Shaping a minibinder against a carboxymuconolactone decarboxylase-like protein

The target is a carboxymuconolactone decarboxylase-like domain-containing protein, and the chain shown may be just one domain of it. Its site is a surface built from helices, met here by a 67-residue minibinder. All structures and binding changes described are computed, not measured: a model predicts each interface and then judges it.

Target sequence: MSNRIDYTKVSPDIYKAFGAVHASIHKSGLPKQLVDLVYLRVSQINGCAFCIDMHSRDLLNNGLAVDKLVLVPVWHDAGAVFSARERSALAWAEVVTRVADTGVPDTAYDAVATEFSDKEVADLTYAIGLMNAFNRLGVSFRVPPAAAAAAHA

Starting binder sequence: MTKRERRVKRLAKELIKEGISKSRAYKSAKEAVVMDEELGRLSDGDLTEEEMEDLQNHAFLVNWHNQ

Co-folded model of the target and the binder:
């Protein structure tokens, strides 16, 4: 039976430092639903079950239609279900998350810069970086989704 | 009311202002306060502005993490 460490209790000071980053992104002025969609897509790419469960619940609890939620992994083919700004943010999230494969080419940068200000692009990229970090923690330490805890109750 | 209870109540009120439900705000605030007290991160007196800000960030993360 493999139970890995709880990084939040074993190394709480570094976990708390991420709190300042999270709070700053929350206060950045980026729309909350936009950021949560990006968090979900990044988490899907990285395969973090804990993070997918958490962001999906938060999106639903804040009014995202389930029909839109299920299309996030395939937003490219979902047409106008996602707005121009949403499509641009999701595309940016994918290319940055896969940085080792994509190199984040000029075409991707030019596309996101069309829809977002310099500050918004920077903040969005910080959000993507933060979620990539949390996804790595969640996967590396096998953090189960809340749904798994409820299934055993 | 104990010092811990006052800290938790003050912190939870700030989380409620940010839109967190009362139940979740108190749960997250308690977790953050208890952790910071056990780590020795809080002075003995009333919370300073800096301590309050750090606790708000910490509790906000705890709430997010425990969604």
């Amino acid at each position: 039976m493999s139970n890995r460490i709880d990084y939040t209790k074993v190394s709480p000071d570094i976990y708390k430092a991420f709190g300042a980053v999270h709070a700053s992104i929350h206060k950045s002025g980026l729309p909350k639903q936009l950021v949560d969609l990006v968090y979900l897509r990044v988490s899907q790419i990285n395969g973090c079950a804990f993070c997918i469960d958490m962001h999906s619940r938060d999106l639903l609890n804040n009014g995202l239609a389930v029909d839109k939620l299920v299309l996030v992994p395939v937003w490219h083919d979902a047409g106008a279900v996602f707005s121009a700004r949403e499509r641009s943010a999701l595309a940016w999230a994918e290319v940055v998350t896969r940085v080792a494969d994509t190199g984040v080419p000029d075409t991707a940068y030019d596309a996101v810069a069309t829809e977002f200000s310099d500050k918004e692009v920077a903040d969005l990229t910080y959000a993507i970086g933060l979620m990539n970090a949390f996804n790595r923690l969640g996967v590396s330490f096998r953090v189960p989704p809340a749904a798994a805890a409820a299934a055993h109750a | 009311m104990t010092k811990r209870e006052r800290r938790v109540k003050r912190l939870a009120k700030e989380l409620i202002k940010e839109g967190i439900s009362k139940s979740r705000a108190y749960k997250s605030a308690k977790e953050a306060v208890v952790m910071d007290e056990e780590l020795g991160r809080l002075s003995d007196g009333d919370l300073t502005e800096e301590e309050m800000e750090d606790l708000q960030n910490h509790a906000f993360l705890v709430n997010w993490h425990n969604q």

One side of the site runs along the target's Pro12, Asp13, Tyr15, Lys16, Gly19 and His22, and the other includes its Tyr39, Phe50, Met54, His55, Met131 and Phe134. The binder's third helix presents Asn57, His58, Phe60, Leu61, Trp64 and His65 to this surface, while Asp36 and Leu39 on its second helix and Arg41 in the following loop face the region from Pro12 to Lys16. Each step mutates the binder and is compared with the incumbent, the best design so far.

The first step, Arg41Gln + His58Phe, is predicted to stabilize the complex. Arg41 forms a salt bridge with the target's Asp13, but also holds its positive charge near Lys16. Neutral glutamine gives up the bridge and hydrogen-bonds to that lysine instead. Phe58 keeps the histidine's contact with Lys16 and adds the target's Tyr15. Relief of repulsion and better nonpolar contact are both plausible causes, and both mutations pass into the new incumbent.

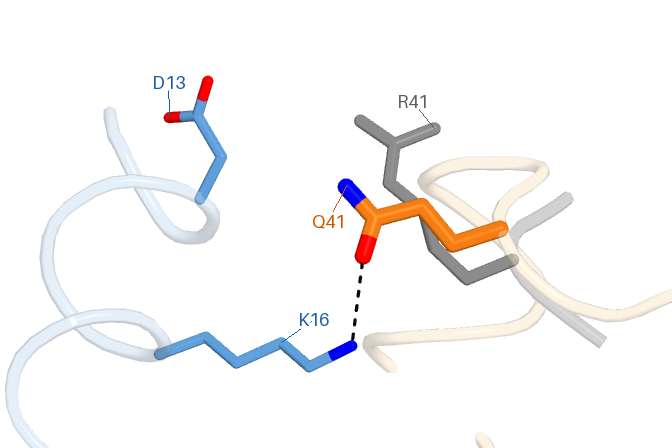
Arg41Gln beside the target's Asp13 and Lys16, with the old side chain gray, the new one orange and target residues blue. Here and below, any dashes link polar atoms that lie close in one sampled model; the text follows the consensus of the predictions, so the two can differ.

Phe58Tyr + Leu61Phe ranks worse. Tyr58 touches the same target residues as phenylalanine, Tyr15 and Lys16. Phe61 loses leucine's contact with the target's Phe18, and the binder's Asn57 and Phe60 leave the target's Ala20 and Ala23, respectively. New polar contacts elsewhere do not make up the difference, and this step alone cannot divide the blame.

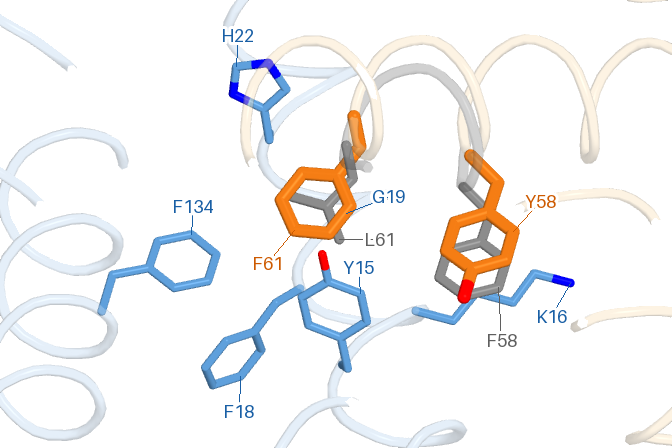
Phe58Tyr + Leu61Phe with the target's Tyr15, Lys16, Phe18, Gly19, His22 and Phe134.

With Phe58Gln + His65Val, the modelled interface deteriorates sharply. Gln58 retains only the target's Lys16, and Val65 keeps Phe50 and picks up Met54 but no longer reaches Tyr15. Both positions thus let go of the same tyrosine, which may explain the size of the predicted loss.

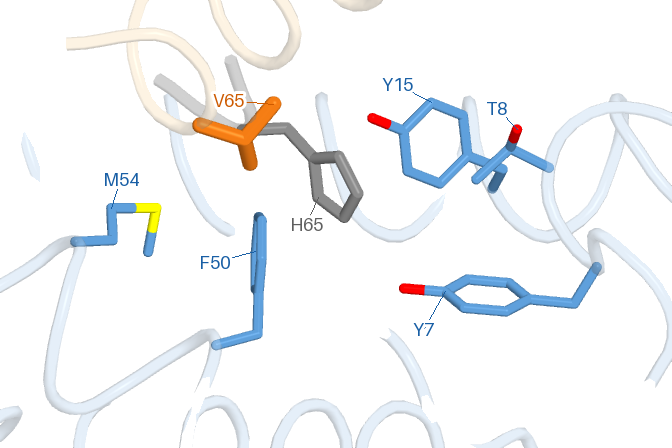
His65Val with the target's Tyr7, Thr8, Tyr15, Phe50 and Met54.

Leu61Phe on its own is predicted to diminish binding. Leucine sits among the target's Tyr15, Phe18, Gly19, His22 and Phe134. The larger ring again misses Phe18, and the neighboring contacts with the target's Ala20 and Ala23 again disappear. Glycine leaves a hollow on a helix surface, and a rigid ring may fit this one poorly enough to displace the binder's helix. This mutation could by itself account for the earlier result with Phe58Tyr + Leu61Phe.

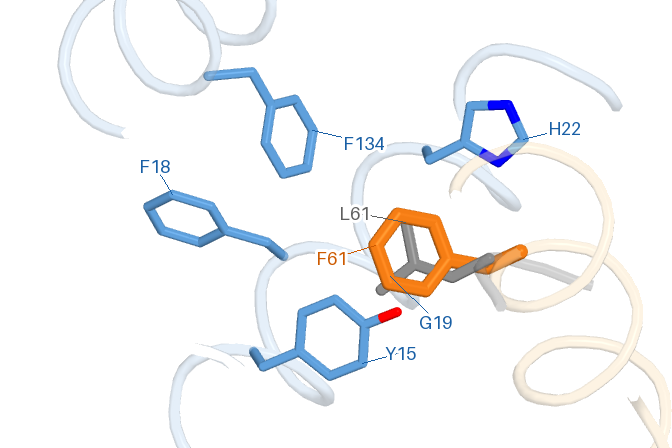
Leu61Phe among the target's Tyr15, Phe18, Gly19, His22 and Phe134.

Asp54Gln brings a predicted loss. On the binder's third helix, both the old and the new side chain only graze the target's Lys16, so the contacts do not explain it. Removing a negative charge near the lysine may weaken a longer-range attraction.

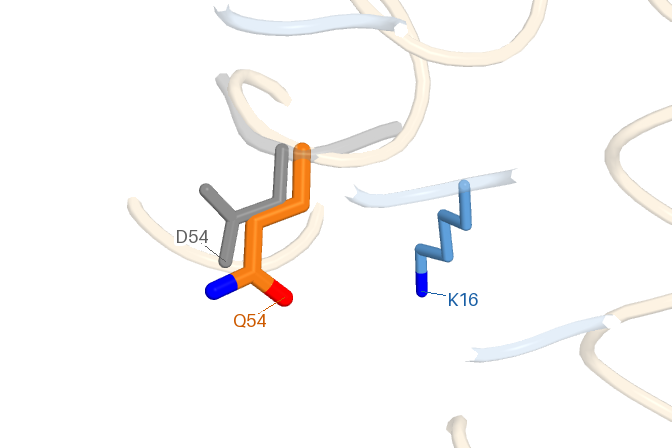
Asp54Gln near the target's Lys16.

Leu61Gln ranks far worse, and the model can no longer place the binder reliably. Glutamine is close to leucine in size, but its amide needs hydrogen-bond partners. The largely aromatic surroundings formed by the target's Tyr15, Phe18 and Phe134 probably offer too little in return for stripping away its water.

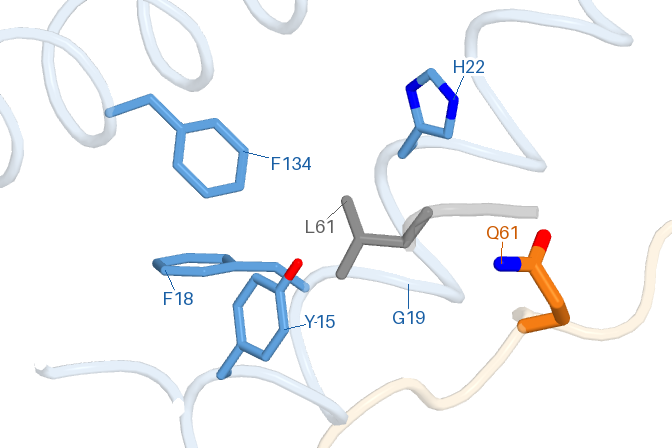
Leu61Gln, laid onto the earlier design's pose, with the target's Tyr15, Phe18, Gly19, His22 and Phe134.

Asn63Ile + Trp64Ala is predicted to destabilize the complex severely, leaving the binding mode uncertain. Asn63 has no consistent contact with the target, whereas Trp64 spans its His22, Tyr39, Met54, His55, Met131 and Phe134. A methyl group cannot fill that pocket, so losing the indole is the likelier cause, although the mutations are not separated here.

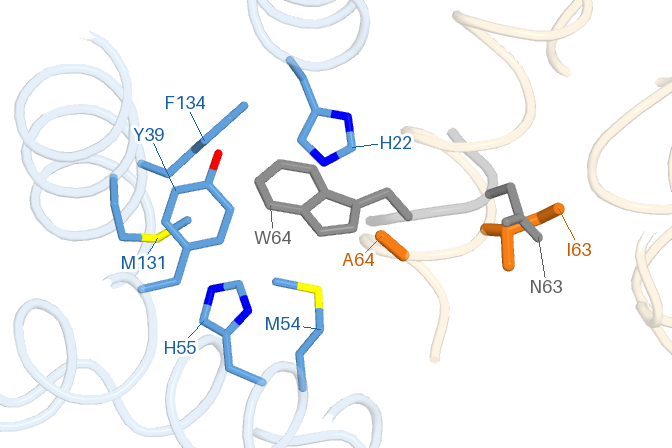
Asn63Ile + Trp64Ala with the target's His22, Tyr39, Met54, His55, Met131 and Phe134.

For Trp64Leu alone, the predicted loss is large. Leucine touches the target's Met54 and Asp58 and gives up the rest of the tryptophan's partners. Nonpolar character is evidently not enough at this position; the pocket appears to require the reach and broad, flat face of the indole.

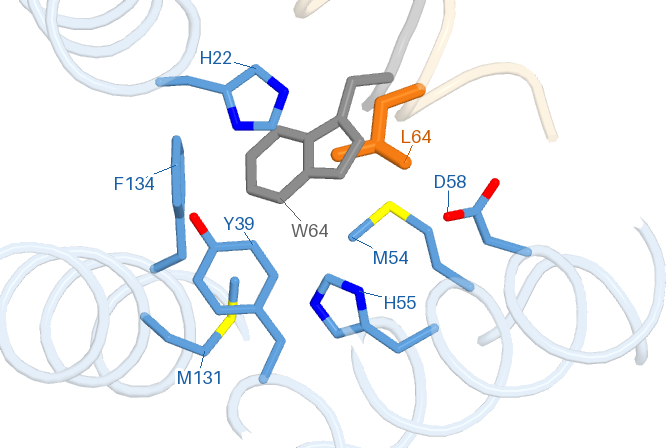
Trp64Leu with the target's His22, Tyr39, Met54, His55, Asp58, Met131 and Phe134.

Phe58Tyr by itself ranks about level with the incumbent, which keeps its phenylalanine. Either ring lies against the target's Tyr15 and Lys16, and a few contacts shift elsewhere without net effect. The hydroxyl seems to be tolerated, which further implicates Leu61Phe in the step that combined them.

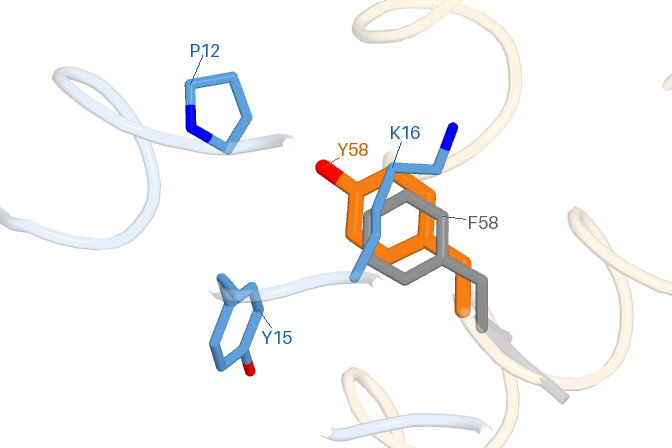
Phe58Tyr beside the target's Pro12, Tyr15 and Lys16.

Leu39Pro is predicted to diminish binding greatly, and no dependable docked arrangement emerges. Leu39 covers the target's Pro12 and Asp13 from within the binder's second helix. Proline lacks both leucine's reach and the backbone hydrogen that a helix needs, so it may damage the local fold as well as the contact.

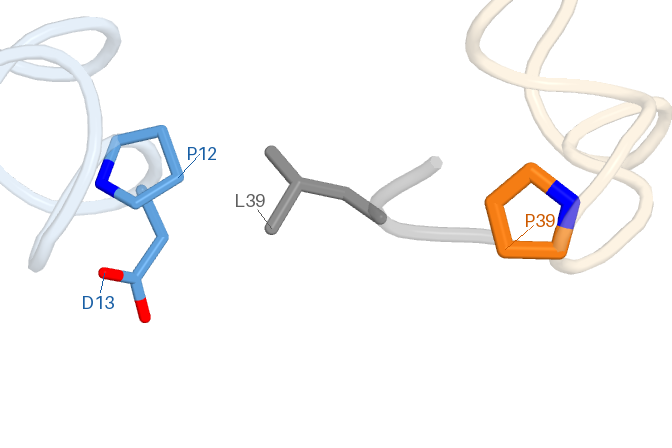
Leu39Pro, laid onto the earlier design's pose, with the target's Pro12 and Asp13.

The modelled interface deteriorates with Leu61Ile. The isomer keeps the target's Tyr15, Gly19 and Phe134 but loses Phe18 and His22. Since size and hydrophobicity are essentially unchanged, shape is the likely reason: isoleucine branches next to the backbone, while leucine carries its fork farther out into the site.

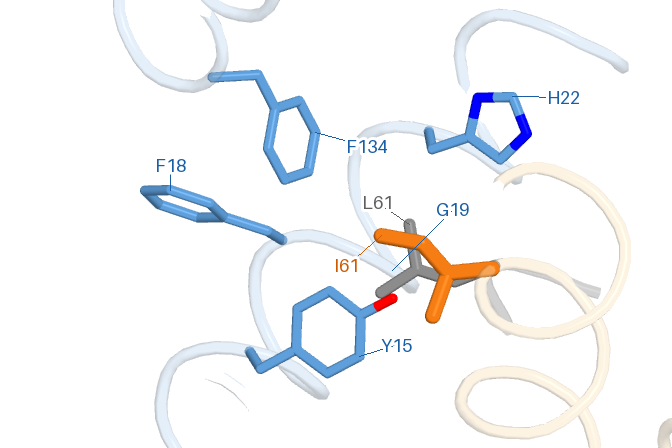
Leu61Ile among the target's Tyr15, Phe18, Gly19, His22 and Phe134.

Phe58Trp + Trp64Tyr ranks much worse, with the binder's position too uncertain for new contacts to be read. Tryptophan may crowd the target's Tyr15 and Lys16, while tyrosine brings a smaller ring and a hydroxyl to the pocket around its Met131. Either mutation could be responsible.

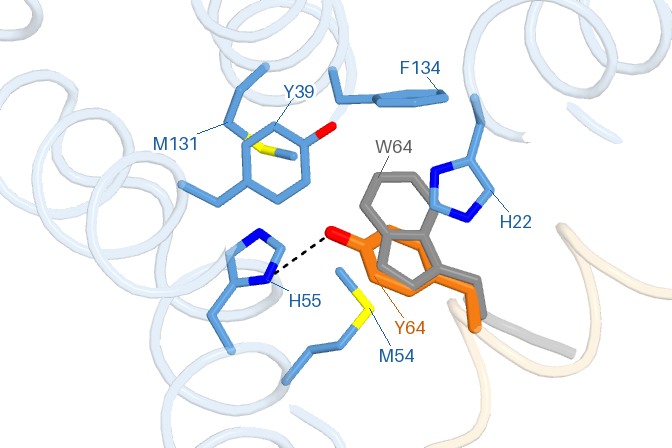
Trp64Tyr with the target's His22, Tyr39, Met54, His55, Met131 and Phe134.

Phe58Val + His65Phe is predicted to destabilize the complex. Phe65 extends the histidine's contacts with the target's Tyr15 and Phe50 to include Met54 and Phe134. Val58, however, loses Tyr15, and the binder's Leu61 slips away from Phe18, just as in the variant carrying Gln58. The missing ring at position 58 may be masking a useful change at 65.

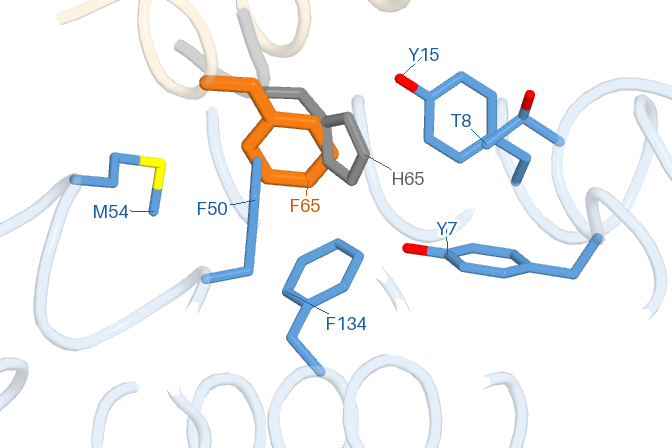
His65Phe with the target's Tyr7, Thr8, Tyr15, Phe50, Met54 and Phe134.

His65Met yields a predicted gain and joins the incumbent. Methionine holds on to the target's Tyr15 and Phe50 and adds Met54 and Phe134, with no contacts lost elsewhere. These are the same partners that Phe65 finds, now with Phe58 still in place. A flexible, nonpolar thioether probably suits this cluster of rings and sulfur better than a polar imidazole does.

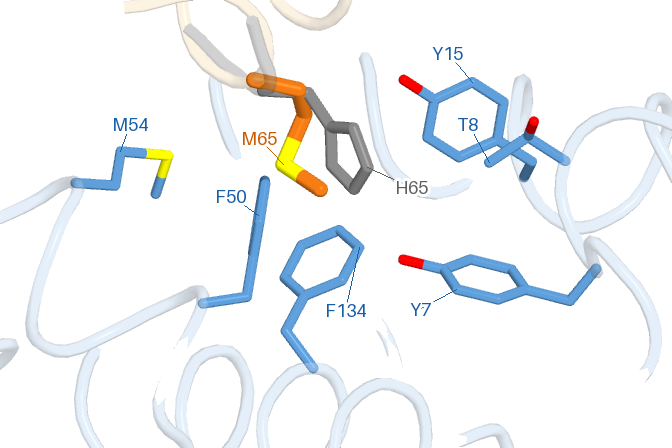
His65Met with the target's Tyr7, Thr8, Tyr15, Phe50, Met54 and Phe134.

After Asp36Trp + Asn57Thr, the modelled interface deteriorates badly. Trp36 still touches the target's Lys16 but cannot form the aspartate's salt bridge. Asn57 lies across the target's Gly19, Ala20 and Ala23, of which threonine retains only Ala20, and the binder's Leu61 loses Phe18 and His22. Bulk at 36 or branching at 57 could each disturb the seating of the third helix.

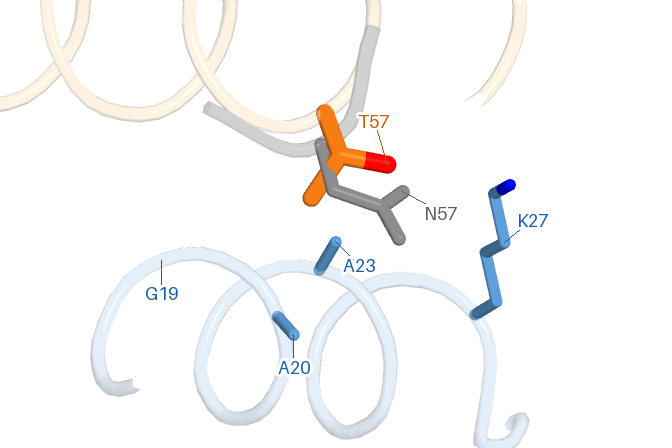
Asn57Thr with the target's Gly19, Ala20, Ala23 and Lys27.

Leu39Met is predicted to boost binding and is carried forward. Methionine preserves the contacts with the target's Pro12 and Asp13 and also reaches Lys16. Lysine has a hydrocarbon stem beneath its charged tip, and the longer, unbranched side chain may profit from lying against it.

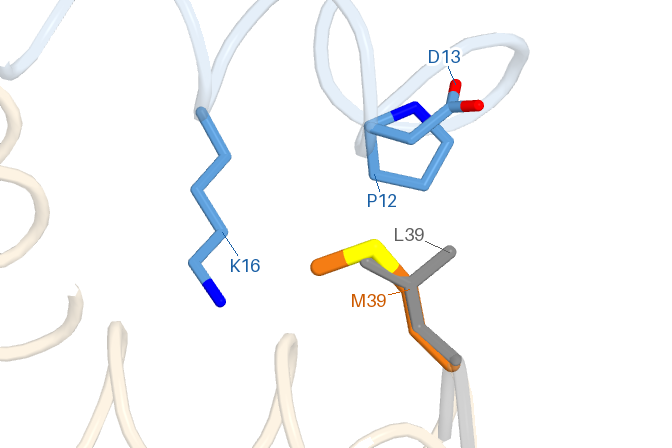
Leu39Met beside the target's Pro12, Asp13 and Lys16.

Leu61Phe, now in the design with both new methionines, ranks worse again. The ring still misses the target's Phe18. The binder's Asn57 gains a hydrogen bond to the target's Lys27 but leaves Gly19 and Ala20, and Phe60 leaves Ala23. The recurrence suggests a local misfit that improvements elsewhere do not cure.

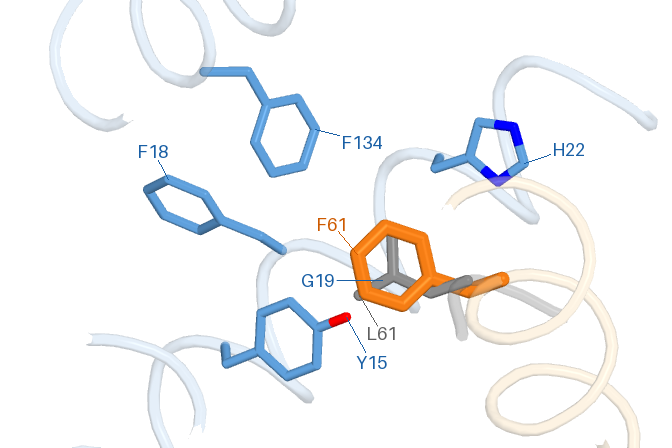
Leu61Phe among the target's Tyr15, Phe18, Gly19, His22 and Phe134.

A large predicted loss follows Met39Glu + Trp64Phe. Glu39 touches only the target's Pro12, giving up Asp13 and Lys16, and its charge may be unwelcome near the aspartate. Phe64 keeps the target's His22, Tyr39, His55 and Met131 but loses Met54 and Phe134, as if a single ring underfills the pocket. Both positions shed contacts, so neither can take all the blame.

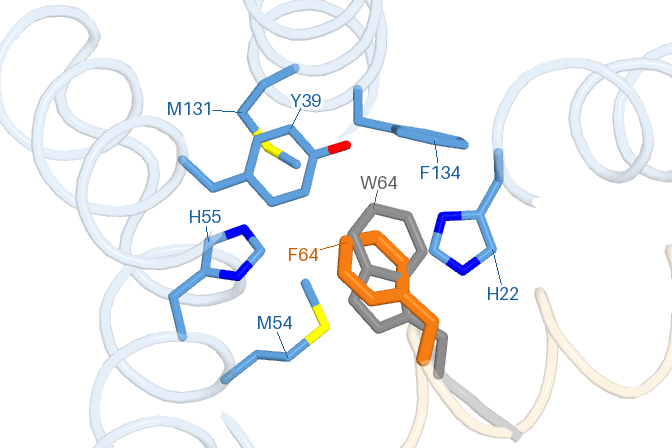
Trp64Phe with the target's His22, Tyr39, Met54, His55, Met131 and Phe134.

With Asp36Ser + Met52Leu, the modelled interface improves, and both mutations are kept. Ser36 replaces the salt bridge to the target's Lys16 with a hydrogen bond, while position 52, on the third helix, has no lasting target contact before or after. The contacts do not readily explain the gain. The binder's Asp54 forms a salt bridge with Lys16 in this design, perhaps making a second acid dispensable, and leucine might steady the binder's own fold.

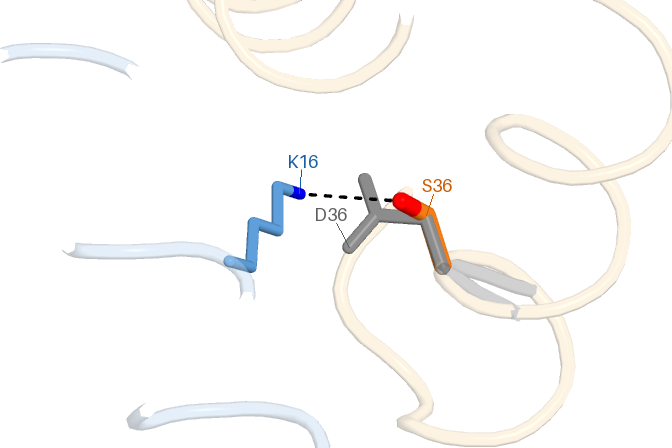
Asp36Ser beside the target's Lys16.

This design, carrying Asp36Ser + Leu39Met + Arg41Gln + Met52Leu + His58Phe + His65Met, is the best overall. It ranks far better than the starting binder, and its interface is predicted with confidence.

Final binder sequence: MTKRERRVKRLAKELIKEGISKSRAYKSAKEAVVMSEEMGQLSDGDLTEEELEDLQNFAFLVNWMNQ

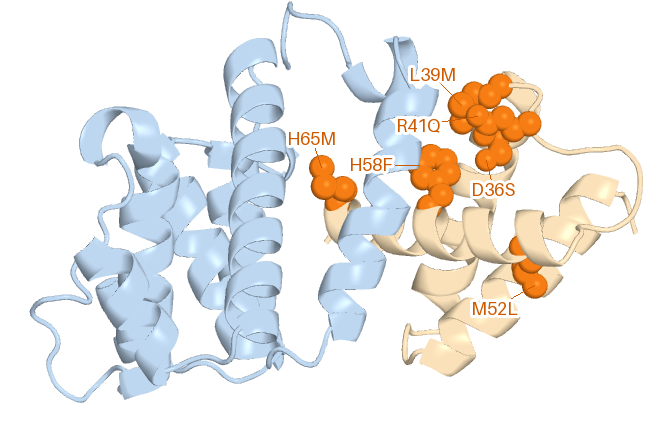
The whole final complex, with the target pale blue, the binder pale orange and side chains that differ from the start as orange spheres.

For this target, the predictions favor a helix anchored by tryptophan at binder position 64 and leucine at 61. The tryptophan fills the pocket between the target's His22, Tyr39, Met54, His55, Met131 and Phe134, and every design with a smaller residue there ranks far worse. The leucine fits over the target's Gly19 and reaches Phe18, where an aromatic ring, early branching or a polar amide each brings a predicted loss. Flanking them, the model prefers phenylalanine or tyrosine at 58, against the target's Tyr15, and methionine at 65, against its Phe50, Met54 and Phe134. The binder's Asn57 and Phe60 complete the contact near the target's Ala23, though neither is varied alone.

Around the target's Lys16, the predictions favor methionine at binder position 39 and aspartate at 54, and the best design adds small or neutral hydrogen-bond partners at 36 and 41. They argue against proline in the second helix and, less firmly because the evidence comes from paired mutations, against a positive charge at 41, bulk at 36, an acid at 39 and the loss of the ring at 58.